Minibinder design against a Planctomycetota DUF2383 protein

The target was a DUF2383 domain-containing protein from Planctomycetota, possibly a single domain of it. Its site combined a helical surface with a proline-rich loop, and the 76-residue binder met it with its first and third helices.

Target sequence: MNHQADIDTLNALLAAEYGSLVHRLAEAGAHVTWPAAGDHQIVQQMLRETQAHQAALAEAILRLRGAPRPPTYPTSVGGVHYLKLSFLMPQVIANVRNLVRLYEAARVVDKAAAQVVRRHLDDHRRHLTELERLHATLPRQAS

Starting binder: MTPEERFDRLYDRFVAEFFRARSPRERRRAFRRFERRLRRLLRYQLRNYPRERARAFRVNFRIYLQVARHILRALS

A model of the two together, with the target as the first chain:
Amino acid sequence: MNHQADIDTLNALLAAEYGSLVHRLAEAGAHVTWPAAGDHQIVQQMLRETQAHQAALAEAILRLRGAPRPPTYPTSVGGVHYLKLSFLMPQVIANVRNLVRLYEAARVVDKAAAQVVRRHLDDHRRHLTELERLHATLPRQAS
Amino acid sequence: MTPEERFDRLYDRFVAEFFRARSPRERRRAFRRFERRLRRLLRYQLRNYPRERARAFRVNFRIYLQVARHILRALS
């Protein structure tokens, strides 16, 4: 009853973590050439944390007696061009910025779930700050 | 029914079976049935849809299986 709004919020964050560019880059990892070693390092750390975030969100949803809901990728798109490598780092930064905004907007009543949301927000903010420092001259992308 | 809706329908069945289960053994059985059904669905879609869509079908398969594994680990 008082859990459903929290469950819905956590499921929206779960979908965002599964649909994130970092998660999608894991699918293409063997073919990605990173512009700098620092970029590769940050993205690899973000990939490891994405799995932890997914697990923690699923557990929080289950504790509130909800069912985690996987997002569904559209299957009507046949192309392999959804990763544009020439613009990769601005896209990564834009996606992390969007994750920060989604987490900042999340309103969760349950205290334990709110702590999960805050920890994940701190993780994404840390990565965004480091990425922005390394790429201060890159154009910002709306997304 | 769209290919996306087929994944959701199998998942809804899994959730119903899993949360109805009364033992860790029954939960593992529900998961194994889901995995088997999901593999069958993936094979059907790979055979009956254009090759260009195969990556999306495989991504969906992995995501659904990953979420189900999180549920099993958390509650078993």

All structures and binding outcomes here were computational estimates, and none was measured. Each candidate was made from, and compared with, the best design so far, called the incumbent. Target residues are labelled as such, and all others belong to the binder.

The first candidate was R53->Q + N60->Y + Y64->S + H70->T, all in helix 3. R53, N60 and Y64 had hydrogen-bonded to target T75, Y73 and T72 respectively, and H70 to target Y18. The result was a large predicted loss. No reliable pose emerged, perhaps because so many polar anchors changed at once.

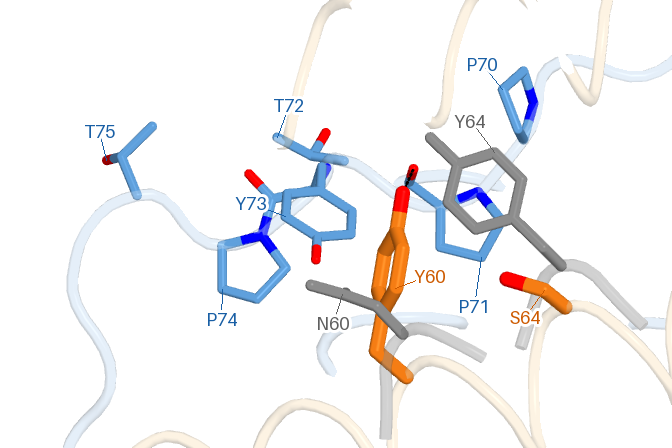
N60->Y and Y64->S beside target P70 to T75, with old side chains gray, new ones orange and target residues blue. Throughout, dashed lines are the polar contacts of just the one model drawn; only those that persist from model to model count as bonds in the text.

Next came A56->E + N60->E + Q66->F + H70->F. A56 and N60 had lain along the target loop, while Q66 and H70 met target Y18. This was a much poorer predicted binder, with no dependable placement. Glutamates against an uncharged stretch of loop, or bulky rings near target Y18, may have been responsible.

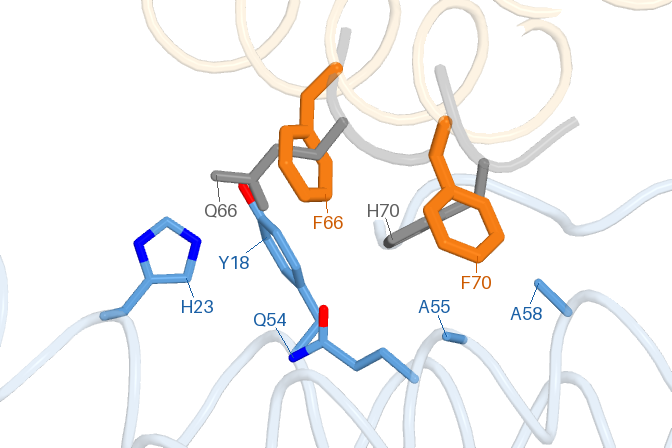
H70->F and Q66->F near target Y18, A55 and A58.

P3->A + D12->N altered helix 1, where P3 had grazed target T75 and D12 formed a salt bridge with target R69. Predicted binding was essentially unchanged, and the starting design stayed. N12 hydrogen-bonded to the same arginine, suggesting that a neutral polar partner sufficed.

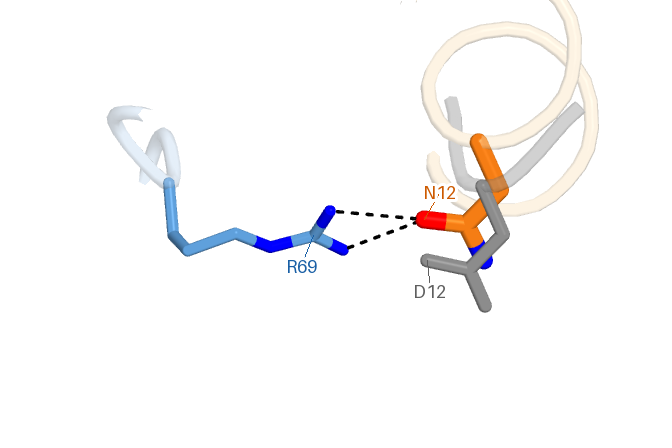
D12->N beside target R69.

In F19->M + I71->L, both original residues had rested on target L62, and I71 also on target P68. The pair was predicted to destabilize the complex severely. L71 kept those contacts, but M19 had no lasting partner and I63 left target P71. This hydrophobic patch seemed to depend on shape as well as greasiness.

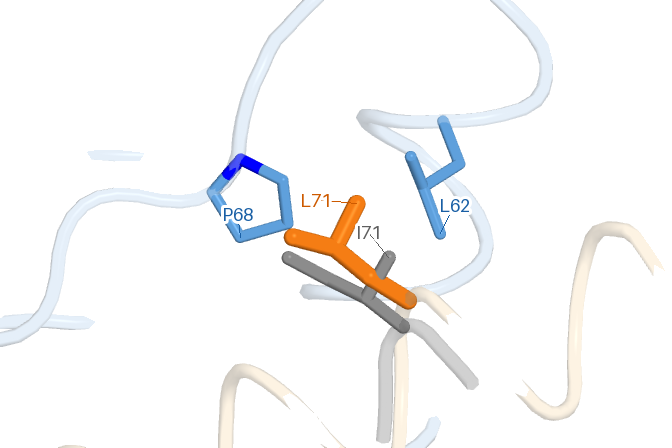
I71->L with target L62 and P68.

F19->V + I63->V shrank the phenylalanine on target L62 and an isoleucine nestled among target Y18, P70, P71 and Y73. A large predicted loss followed. V19 lost steady contact and V63 no longer reached target Y73, so either smaller side chain may have left a gap.

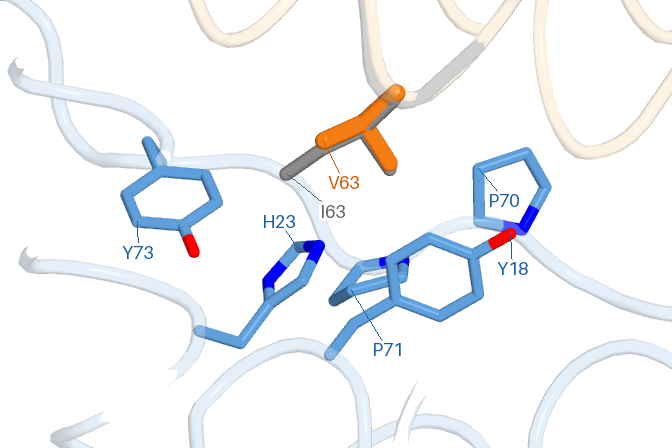
I63->V among target Y18, P70, P71 and Y73.

Y64->H + A74->H replaced a tyrosine that lay on target P70 and hydrogen-bonded to target T72, and an alanine that barely reached target L62. This was a better predicted binder and became the incumbent. H64 kept both interactions and also packed on target T72, while H74 leaned on target L62. F7 and D8 gained contact with target T72, although D8 gave up its salt bridge to target R69. The compact histidine at 64 may have let the loop settle closer.

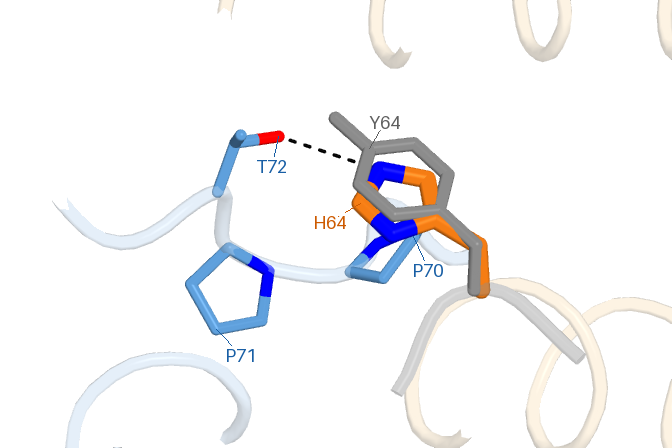
Y64->H beside target P70, P71 and T72.

Before D8->H + I63->L, D8 had hydrogen-bonded to target T72 and I63 touched target Y18, P70 and Y73. The candidate was predicted to destabilize the complex greatly. H8 engaged target P71 and T72, but L63 lost target P70, and F7, Y11 and N60 each lost packing on the loop. The larger residue at 8 or the different branching at 63 may have displaced it.

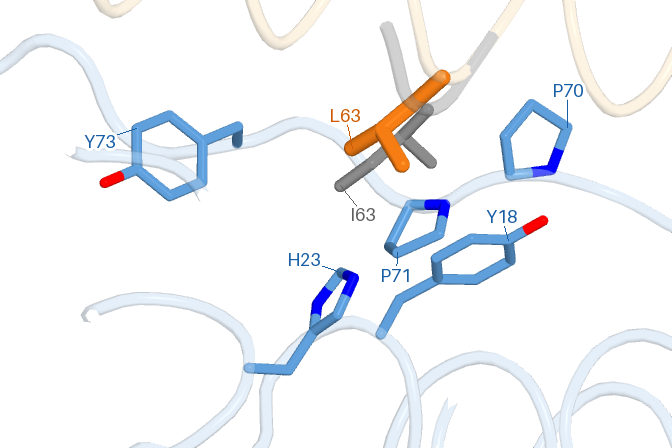
I63->L among target Y18, P70, P71 and Y73.

Y11->W + A56->T followed. Y11 had hydrogen-bonded to the backbone of target P68 and lain over target R69 and P70, while A56 touched target T75. The pair gave a predicted gain and was carried forward. W11 preserved the tyrosine's interactions and T56 added target Y73, though E4 and R53 each lost an interaction with target T75. The broader indole plausibly covered the loop better, but neither substitution was tested alone.

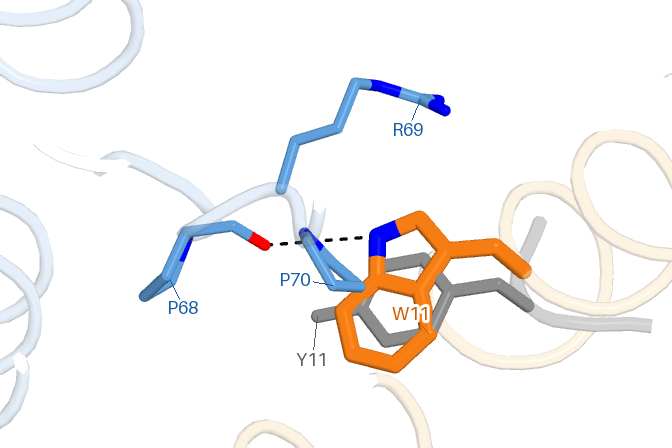
Y11->W against target P68, R69 and P70.

The next set was V15->P + R55->N + Q66->L + V67->I. V15 had touched target A67, R55 target A28, Q66 target Y18, and V67 target Y18, P68 and P70. It was a far poorer predicted binder, and its position on the target was uncertain. Proline may have disrupted helix 1, and leucine could not supply glutamine's hydrogen bond to target Y18.

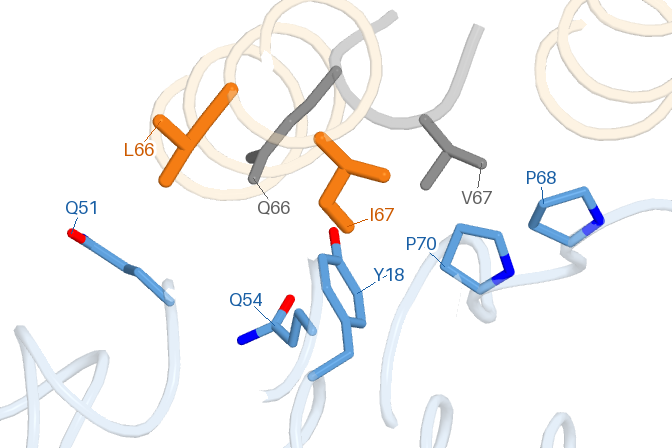
V67->I and Q66->L near target Y18, P68 and P70.

E4->A + I71->L changed residues that had packed on target T72 and P74, and on target L62 and P68, respectively. The predicted loss was large. Both replacements kept those partners, but hydrogen bonds from Q66 to target Y18 and from H70 to target E59 disappeared. L71 had now featured in two setbacks and might have shifted helix 3, although the local contacts explained little.

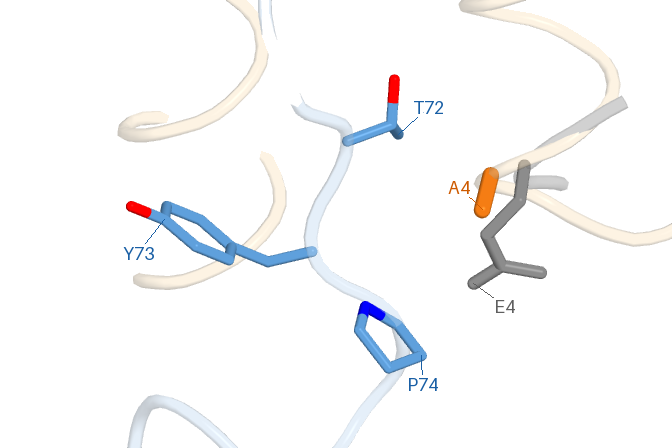
E4->A beside target T72, Y73 and P74.

In E4->D + N60->H, E4 had again lain on target T72 and P74, while N60 packed on target T72 and Y73 and hydrogen-bonded to the latter's backbone. These substitutions were predicted to destabilize the complex markedly. H60 retained the asparagine's contacts, but D4 fell short of target P74, and D8 and H64 lost their hydrogen bonds to target T72. The polar network there appeared sensitive to side-chain size.

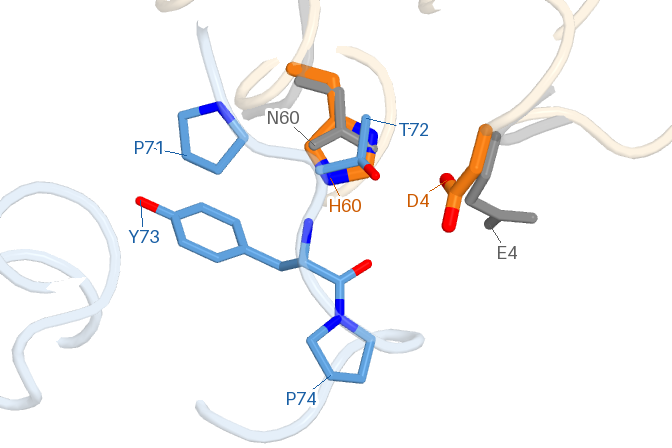
N60->H and E4->D along target P71 to P74.

I63->L + Q66->T involved two residues on target Y18, with I63 also touching target P70, P71 and Y73, and Q66 supplying a hydrogen bond. This was a poorer predicted binder. L63 kept only target P71 and Y73, and T66 had no stable contact. Loosening the hold on target Y18 was a likely cause.

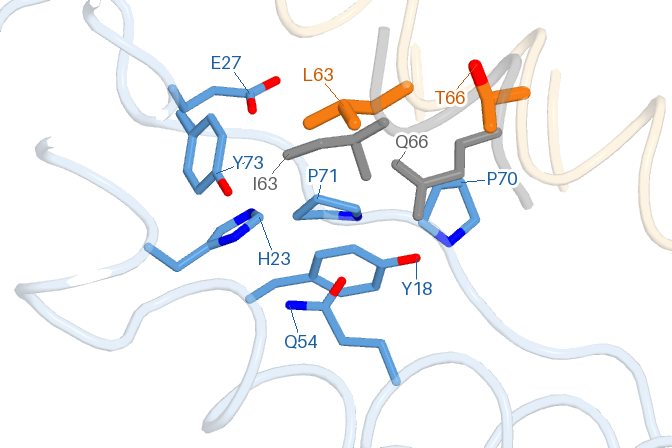
I63->L and Q66->T near target Y18, P70, P71 and Y73.

E4->Q + T56->A removed the charge beside target T72 and P74 and trimmed the threonine on target Y73 and T75. A large predicted loss resulted. Q4 hydrogen-bonded to target T72 but left target P74, A56 only brushed the loop, and F7 and D8 lost target T72. The glutamine may have rearranged how helix 1 met that threonine.

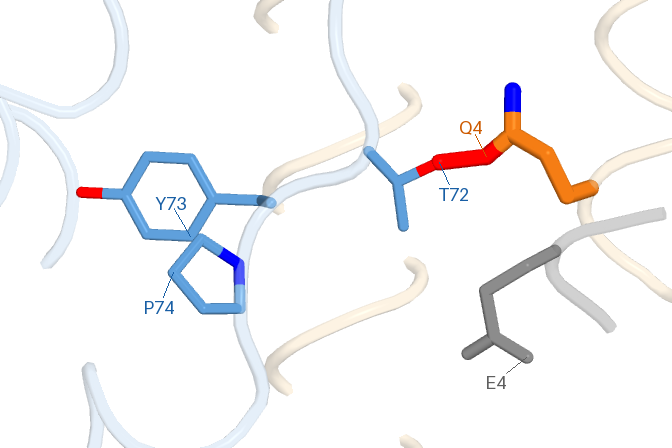
E4->Q beside target T72, Y73 and P74.

P24->R + V59->R + Q66->H + H70->I came next. P24, in helix 2, had no regular target contact, V59 touched target Y73, and Q66 hydrogen-bonded to target Y18. H70 had lain on target A55 and A58 and hydrogen-bonded to target E59. The combination was predicted to stabilize the complex and became the incumbent.

R59 kept target Y73 and added a hydrogen bond to the backbone of target Y18. H66 preserved the glutamine's interactions, I70 covered the two alanines, and the binder's R24 stayed clear of the target. The new bond and the nonpolar match at 70 may have outweighed losses that included R62's salt bridge to target E27, though no single substitution could be credited.

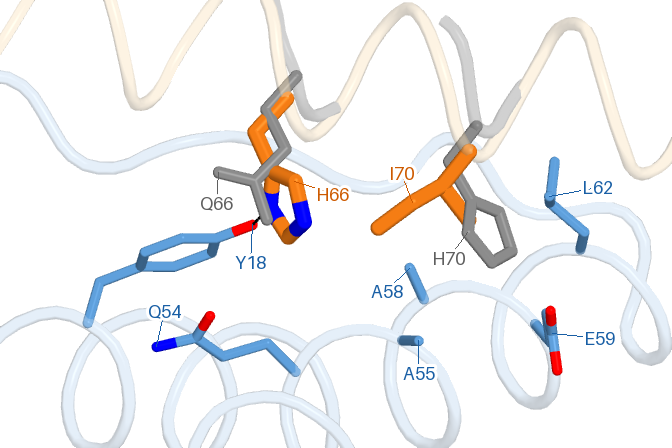
H70->I and Q66->H near target Y18, A55, A58 and E59.

T56->A + H74->A restored two starting alanines, where T56 had touched target Y73 and T75, and H74 target L62. Predicted binding held about level, so the incumbent remained. A56 kept target T75, and A74 only skimmed target E59 and L62. This hinted that the earlier gains owed more to H64 and W11, and the loss with E4->Q + T56->A more to Q4.

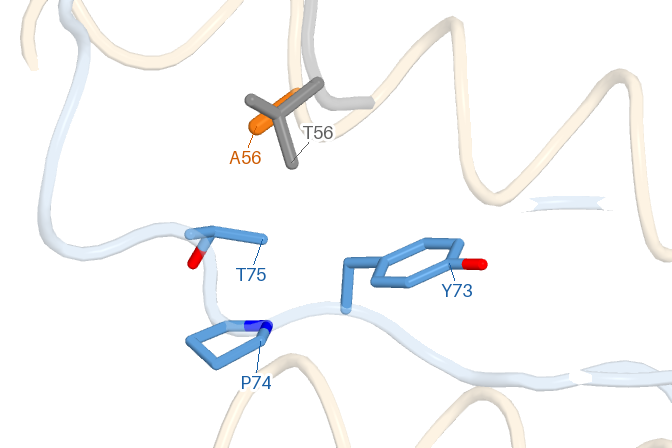
T56->A beside target Y73, P74 and T75.

In E4->T + I63->Y + H66->W + V67->Y, E4 had contacted target T72, P74 and T75, and the other three had clustered on target Y18. The complex was predicted to be greatly destabilized, and no credible pose was found. Three larger aromatics probably overfilled the space around that tyrosine.

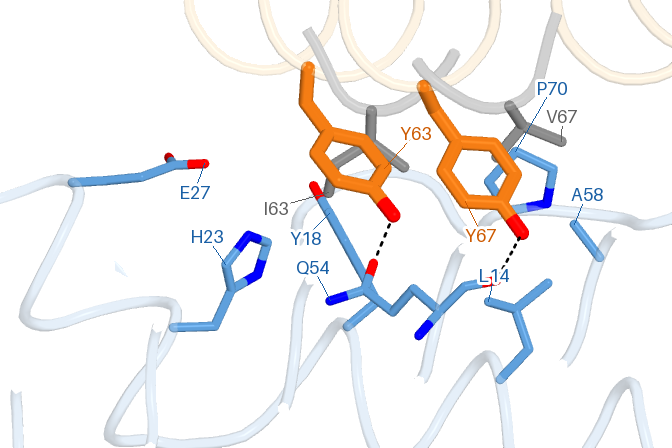
I63->Y and V67->Y near target Y18 and P70.

D8->N + T56->I replaced the aspartate hydrogen-bonded to target T72 and the threonine on target Y73 and T75. There was no appreciable predicted gain or loss, and the incumbent was kept. Both new residues reproduced the old contacts, suggesting that neither the charge at 8 nor the hydroxyl at 56 was needed.

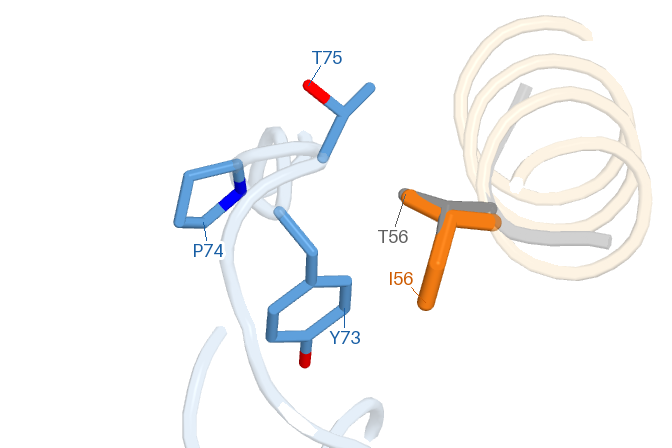
T56->I beside target Y73, P74 and T75.

Before F7->I + R53->Y + H64->F + V67->A, F7 had packed on target T72, and R53 and H64 had hydrogen-bonded to target T75 and T72 respectively. V67 had touched target Y18, P68 and P70. The candidate was a much poorer predicted binder. Y53 and F64 packed more widely but lacked those hydrogen bonds, I7 lost steady contact, and the binder's A67 kept only target P70. Extra surface contact apparently did not make up for missing bonds and a hollowed center.

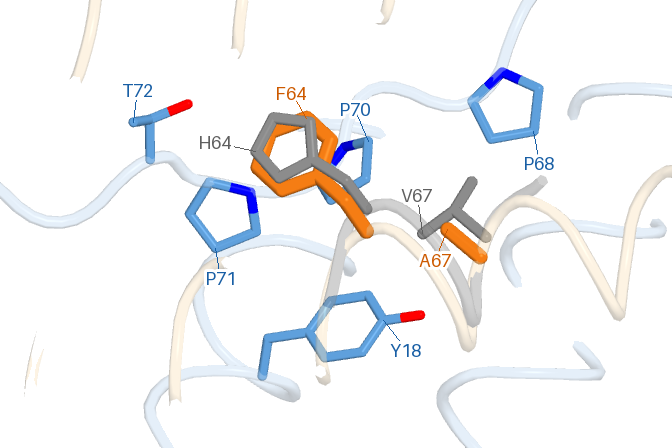
H64->F and V67->A near target Y18, P68, P70 and T72.

The best design overall carried Y11->W + P24->R + A56->T + V59->R + Y64->H + Q66->H + H70->I + A74->H. It was a far better predicted binder than the start, with a confidently modelled interface.

Final binder: MTPEERFDRLWDRFVAEFFRARSRRERRRAFRRFERRLRRLLRYQLRNYPRERARTFRRNFRIHLHVARIILRHLS

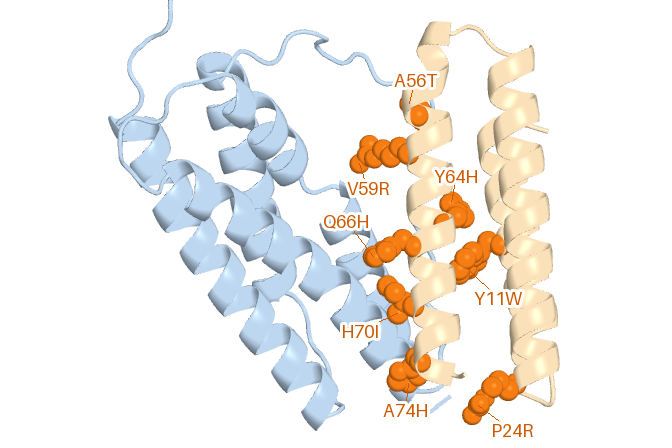
The final complex, with the target pale blue, the binder pale orange and side chains that differ from the start as orange spheres.

The predictions favored a closely fitted hydrophobic center, with I63 and V67 between target Y18 and P70, and F19 and I71 on target L62. Tryptophan at 11 suited the proline-rich loop, and isoleucine at 70 suited target A55 and A58. Around these they favored hydrogen-bonding side chains: E4, R53, N60 and H64 along target T72 to T75, and R59 and H66 at target Y18. Aspartate or asparagine served at 8 and 12, and positions 56 and 74 were fairly tolerant.

Because substitutions always came in groups, these preferences remained inferences. The predictions argued against resizing or rebranching 19, 63, 67 and 71, replacing E4 or N60, crowding target Y18 with large aromatics, and giving up the hydrogen bonds at 64 and 66.